Target, an isochorismatase-like domain-containing protein: MAQIIKNAALLVMDMQAGILRNLPDATSLINNTVKAITTARDNKIPIIYVVVGFRSNMPEISNNNKAFTASKERFANVDMNEFMKIETALAPQPNDITVVKRRFSAFTGSDLEVILRAKNIQQVVLTGISTSGVVLSTVREAADKDYQIAVLSDCCADTDDEVHRVLCTKIFPRQADVITVDEWKNTINQ

Starting design, a 63-residue minibinder: SFSDSDLERLRRIARRYGDADLDRLFDRILDDGDEDALQQFFRIAAKMGDDDARELMRELFFF

Folding the sequences together gives this model.
Amino acid sequence: MAQIIKNAALLVMDMQAGILRNLPDATSLINNTVKAITTARDNKIPIIYVVVGFRSNMPEISNNNKAFTASKERFANVDMNEFMKIETALAPQPNDITVVKRRFSAFTGSDLEVILRAKNIQQVVLTGISTSGVVLSTVREAADKDYQIAVLSDCCADTDDEVHRVLCTKIFPRQADVITVDEWKNTINQ
Amino acid sequence: SFSDSDLERLRRIARRYGDADLDRLFDRILDDGDEDALQQFFRIAAKMGDDDARELMRELFFF
Repeated sequence: MAQIIKNAALLVMDMQAGILRNLPDATSLINNTVKAITTARDNKIPIIYVVVGFRSNMPEISNNNKAFTASKERFANVDMNEFMKIETALAPQPNDITVVKRRFSAFTGSDLEVILRAKNIQQVVLTGISTSGVVLSTVREAADKDYQIAVLSDCCADTDDEVHRVLCTKIFPRQADVITVDEWKNTINQ
Repeated sequence: SFSDSDLERLRRIARRYGDADLDRLFDRILDDGDEDALQQFFRIAAKMGDDDARELMRELFFF
């Protein structure tokens, strides 16, 4: 059977030191995400790293935003350069694309869609943390922007396993193909 | 520094268990705004299965 390769990009989202240090056991998430990255590189699929971060004094954080207002006082004591560093096990390369997001969605307030349109990307393949944060918001926004969506469920994680299961089994399938990284690799080889 | 609401939530969690490590870590969070103490607090409370700690951790650290 001939393989149909869509114009896809792999998004590796919020896999950064300041976030992963708070996950009790990130080993499986990191190892599976490395597999996704390796698969993308072997098949010349563009990789876009997405990180969340803010400028000094955080002019991007609105007092109207309940979630980000709750984090603002904490970020005053955080080294933002260290917070935003992509996990070294993911082996980002100097020429890889990095997008900085300022909200839950990878699209909101970033140049992600400029890059996706410039590369004529029609499918986004989503990985990252958390499933109920960046992944959920990005699925919703990508769907509303007419992208095809795959979510690599074993390359996403949440601190609440039940929330992750419900999103991947009950919510995301309406708008995305929810598959494992191994299933994704097999799809590419068809 | 941390908001009064977040500190009250942390205090309530620490009091729930009477655990010497959680009490000591809460004092460091309260007195010093110690982010490493906060992370250790959440790690211990998560091992105890505390749902309030898990929810506060989600609110503060994940996006």

The site is a pocket lined by target residues I19, V52, F68, F75 and F104, next to the stretch from I129 to V134. Around it, the target presents R21, N22, E73, R74 and an acidic loop, D158 to D160. The binder starts with its C-terminal F62 and F63 in and beside the pocket, and with helices 3 and 4 and its N-terminus along the rim. All structures and binding outcomes here are computed, not measured. Each variant is built on the baseline, the best design so far.

With R54K and L60M, predicted binding improves. Both changes lie in the binder's helix 4. K54 gives up arginine's salt bridge to target D160, but still rests against it and adds a backbone hydrogen bond to target T159. M60 stays against target R74 without leucine's backbone hydrogen bond, and R74 switches its salt bridge from binder E35 to D6. Neither change can be credited alone, and both enter the baseline.

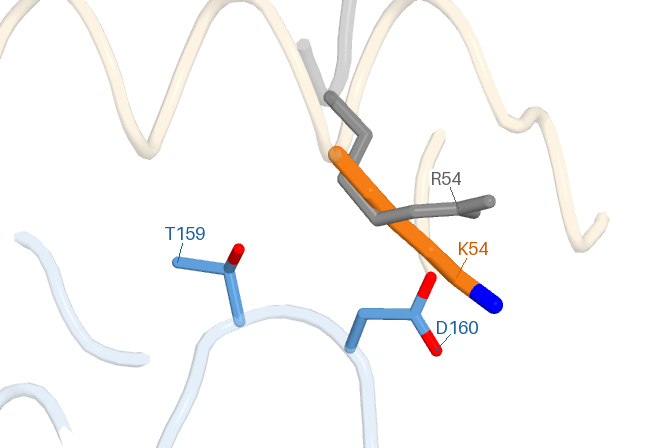
R54K beside target T159 and D160, with the old side chain gray, the new one orange and target residues blue. The close-ups each come from a single predicted structure, whose polar contacts are dashed; the text follows the consensus of the predictions, so the two can differ.

E35Y and F42H, both in helix 3, sharply worsen predicted binding. The variant has no reliable placement on the target. In the baseline, binder E35 only grazes target R21 and binder F42 has no consistent partner, so the contacts do not explain the loss. The baseline stays.

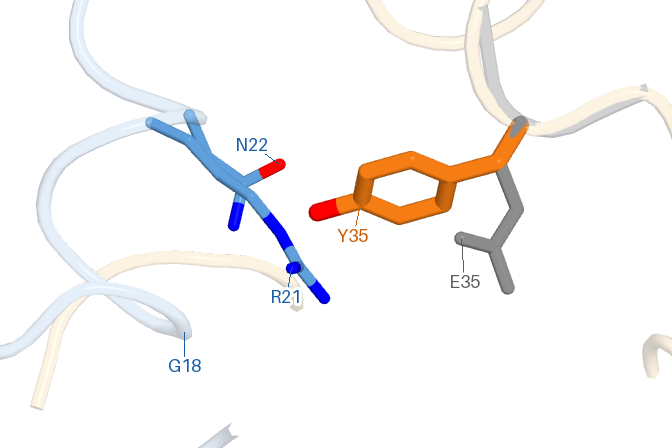
E35Y near target G18, R21 and N22, with the variant laid onto the earlier design's pose.

Between the baseline and a variant with E59S and F62E, the better predicted binder is the baseline. Binder S59 adds a hydrogen bond to target R74. Binder F62 covers target I19, L23 and I129, whereas E62 lies against target F104 and G133 and hydrogen-bonds to S132. Reduced hydrophobic cover may be the cost, as may removing an acid near target R74.

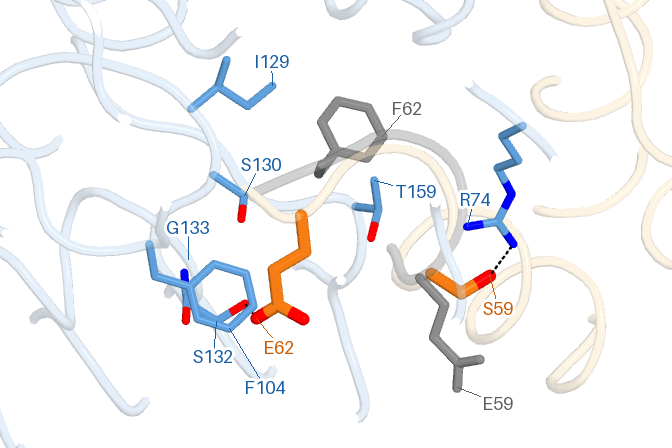
F62E and E59S with target R74, F104, I129 and S132.

After S3T and E35Y, expected affinity is about level with the baseline. In the binder's N-terminal loop, T3 settles against target A70 and E73, but binder Y35 finds no lasting partner and K54 leaves the target's acidic loop. Neither change is kept. Since Y35 is tolerated here, F42H is the likelier cause of the earlier collapse.

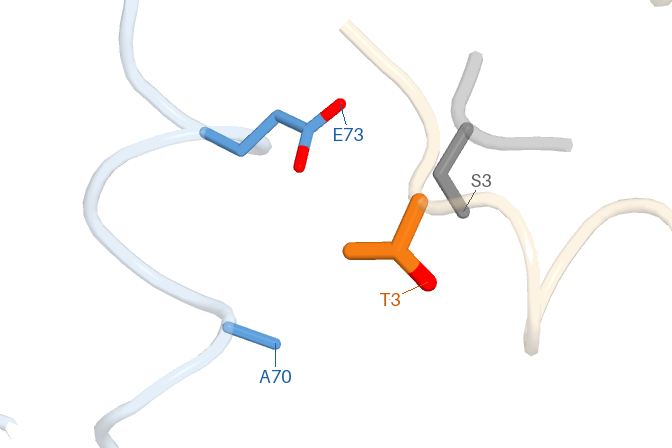
S3T beside target A70 and E73.

With K54F and F61N, the modelled association deteriorates. Binder F54 loses lysine's contacts with target T159 and D160, and position 61 moves from target N22 to T159. The salt bridge from binder R58 to target D158 also goes. A looser hold on the acidic loop is a plausible cause, and both changes are dropped.

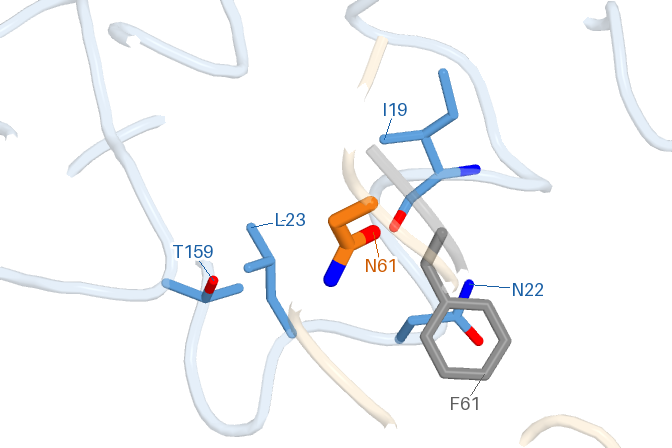
F61N among target I19, N22, L23 and T159.

For S3T with F62E, predicted affinity is essentially flat. Binder E62 again leaves the hydrophobic patch, hydrogen-bonding to target S130 and S132 near the like charge of D158. Binder T3 touches target E73 and R74, and binder E59 gains a salt bridge to R74. These gains may offset the lost packing, and S59 could not have formed that bridge. The baseline is retained.

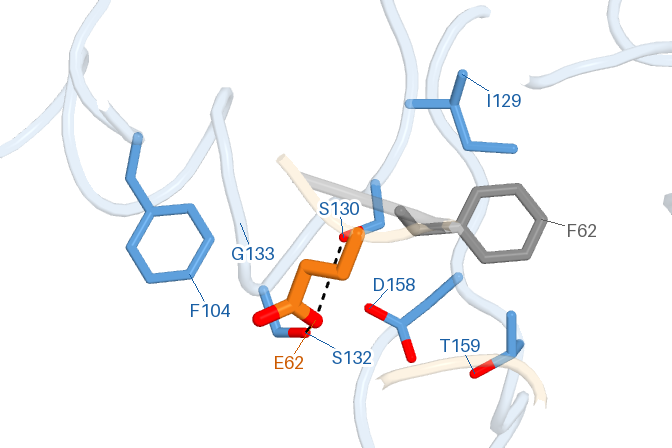
F62E with target F104, I129, S130, S132 and D158.

After M60Y and F61T, predicted binding is greatly reduced. In the baseline, these helix 4 positions lean on target R74 and N22, respectively. One side chain becomes bulkier and the other small and polar, but no dependable complex emerges to show which matters. Both changes are discarded.

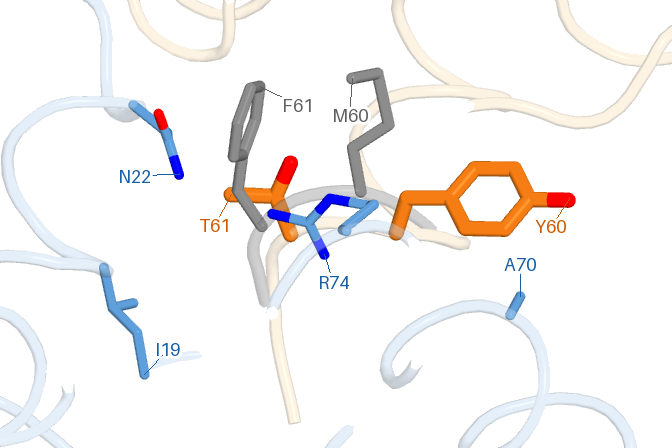
F61T and M60Y near target I19, N22, A70 and R74.

R58H and F63M leave computed binding roughly steady. Binder H58 trades the salt bridge with target D158 for hydrogen bonds to S130 and S132. Binder M63 still reaches target V52, F68, F75 and F104, though no longer I19. A flexible hydrophobic side chain appears able to occupy the pocket, at least alongside H58. Neither change is carried forward.

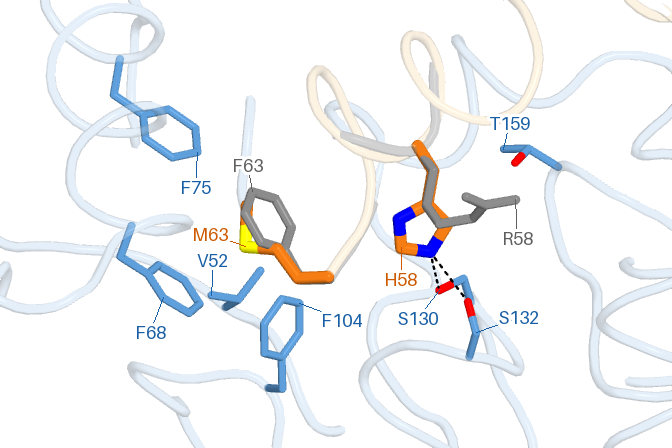
F63M and R58H with target V52, F68, F75, F104, S130 and S132.

Between the baseline and a variant with F61V and F62E, the better predicted binder is the variant. The binder shifts, and V61 takes over target I19, L23, I129 and T159 from F62 while still touching N22. Binder E62 lies against target F104 and G133 and hydrogen-bonds to S132. Valine seems to cover the patch that glutamate vacates, which would explain why F62E brings no gain in its earlier pairings. Both changes join the baseline.

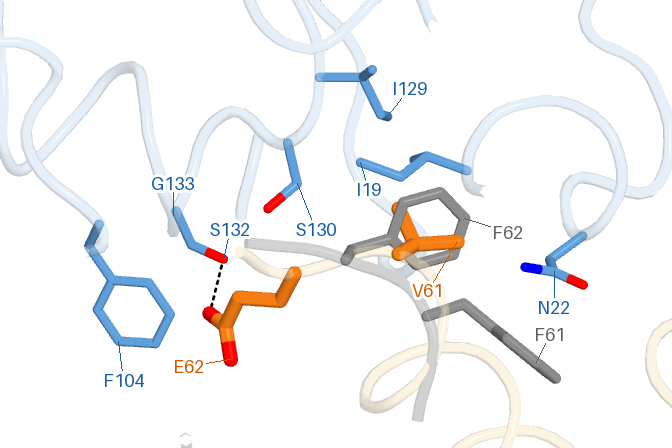
F62E and F61V with target I19, N22, F104, I129 and S132.

After L38E and F63D, expected affinity falls far below the baseline, and no credible bound arrangement is found. Binder L38, in helix 3, only brushes target N22, but binder F63 sits among target I19, V52, F75 and F83. Burying a charge there is probably costly, though L38E may contribute. Neither is kept.

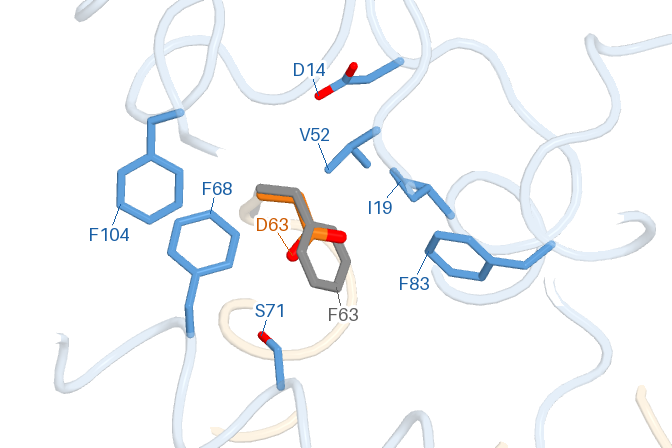
F63D with target D14, I19, V52, F68, F83 and F104.

With S5T and E35Y, the modelled association improves greatly. In the binder's helix 1, S5 hardly reaches target E73, whereas T5 hydrogen-bonds to it through both backbone and side chain. Binder Y35 replaces a salt bridge to target R21 with a hydrogen bond while lying against it, a common arrangement for tyrosine and arginine. Binder L38 and K54 also gain contact with target N22 and D160, respectively. E35Y brings no gain earlier, so T5, the shifted pose or both may make the difference. This variant becomes the baseline.

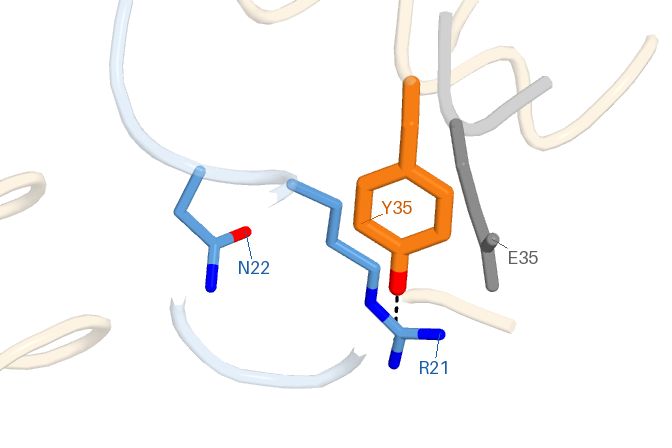
E35Y beside target R21 and N22.

For M57Q with F63Y, predicted affinity is down. In helix 4, binder Q57 exchanges packing against target P24 for a hydrogen bond to the N22 backbone. Binder Y63 stays in the pocket but loses the backbone hydrogen bond to target V134. Added polarity may suit these nonpolar surfaces poorly, and the baseline stands.

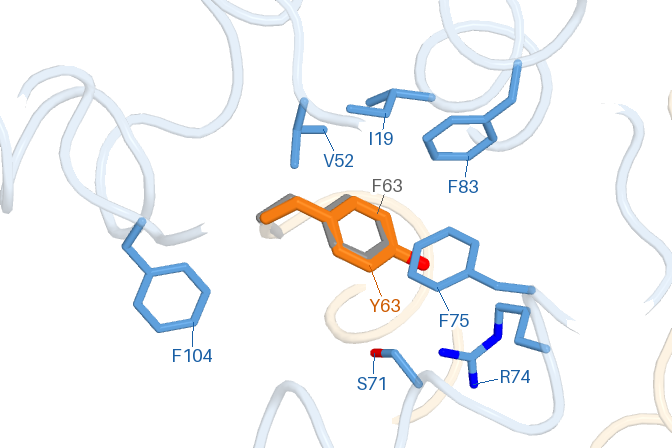
F63Y among target I19, V52, F75, F83 and F104.

After M60V and F63M, predicted binding is reduced. Binder V60 keeps methionine's contacts with target N22 and R74, while binder M63 loses target F83 and the backbone bond to V134. This suggests poorer pocket filling, but F63M is tolerated with R58H in the earlier pose, so the context or M60V may matter too. Both are dropped.

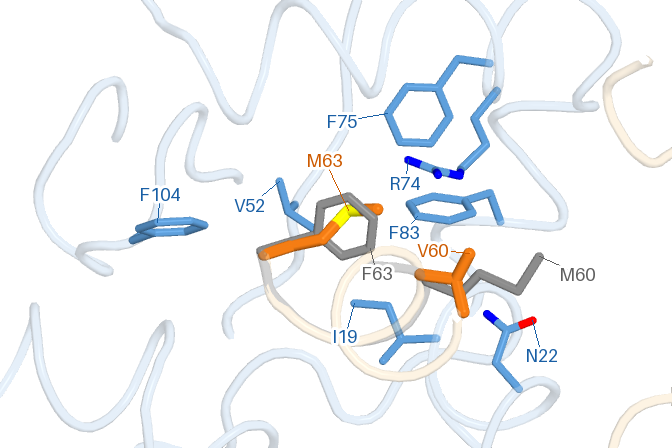
F63M and M60V with target I19, N22, V52, R74, F75 and F83.

F2V and R43Y worsen computed binding. Binder position 2 goes from a glancing contact with target N77 to no stable contact. In helix 3, binder Y43 rests on target P24 but lacks arginine's hydrogen bond to its backbone. That bond may help seat the helix, since binder L38 also leaves target N22. The baseline is unchanged.

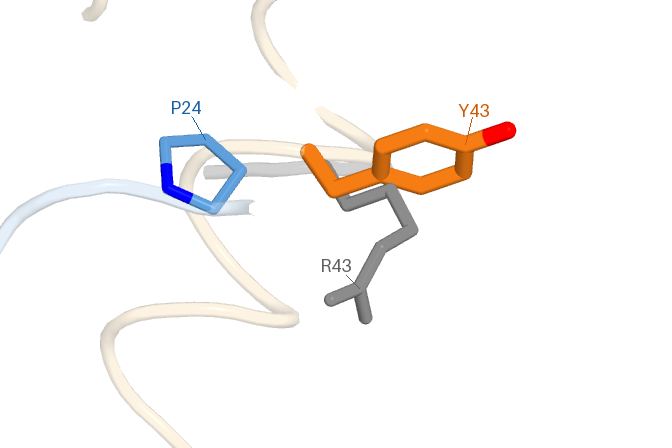
R43Y beside target P24.

Between the baseline and a variant with Y35R and E62Q, the better predicted binder is the baseline, by a wide margin. Binder R35 puts a positive charge next to target R21, while binder Q62 retains contact with target F104, G133 and S132. Repulsion is the more visible explanation, although losing the charge at position 62 cannot be excluded.

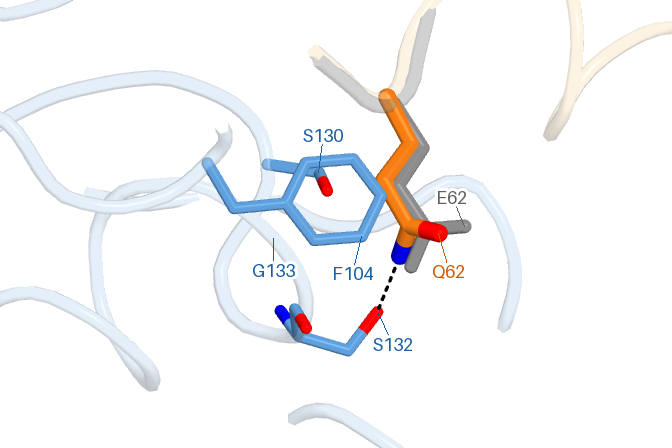
E62Q with target F104, S130, S132 and G133.

After F2M and K54D, expected affinity shows a large loss against the baseline. Binder M2 makes no lasting contact, where F2 makes very little. Binder D54 forfeits lysine's packing and salt bridge with target D160, and an acid is probably unwelcome opposite that acidic loop. Neither change is adopted.

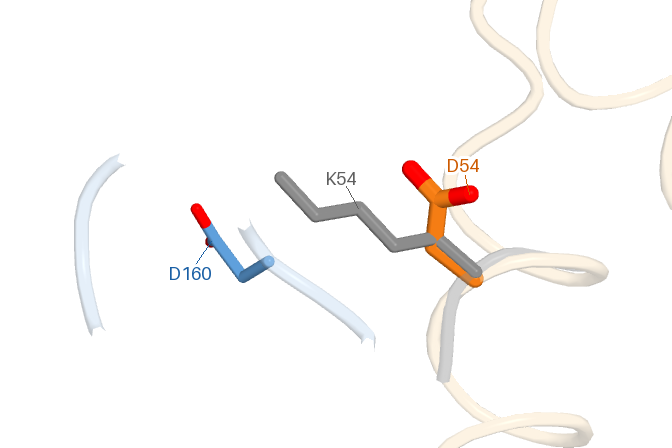
K54D near target D160.

The best design overall carries S5T, E35Y, R54K, L60M, F61V and F62E, and is predicted to bind far better than the starting design.

Its sequence: SFSDTDLERLRRIARRYGDADLDRLFDRILDDGDYDALQQFFRIAAKMGDDDAKELMREMVEF

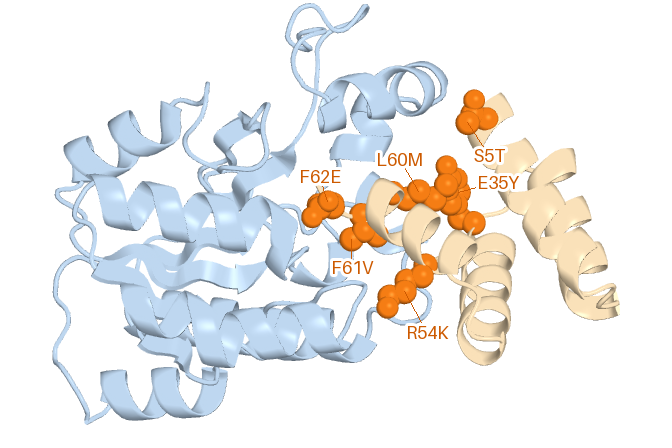
The final complex, with the target pale blue, the binder pale orange and side chains that differ from the start as orange spheres.

The predictions favor a binder whose C-terminus does three jobs. F63 fills the target pocket of I19, V52, F75 and F83, with backbone hydrogen bonds to K101 and V134. A compact hydrophobic residue, V61, covers target I19, L23 and I129. E62 supplies a hydrogen bond to target S132, and accompanies a gain only when paired with V61.

At the rim, they favor side chains that complement the target's charged and polar groups. Binder K54 faces target D160, binder D6 and E59 pair with target R74, binder T5 bonds to target E73, and binder Y35 lies along target R21. Binder M57 and R43 meet target P24, and binder M60 spans target N22 and R74.

The predictions disfavor variants with aspartate or tyrosine at binder position 63, small polar residues at 61, a positive charge at 35, no positive charge at 54, or histidine at 42. Because the changes come in pairs, each of these single-position preferences remains an inference.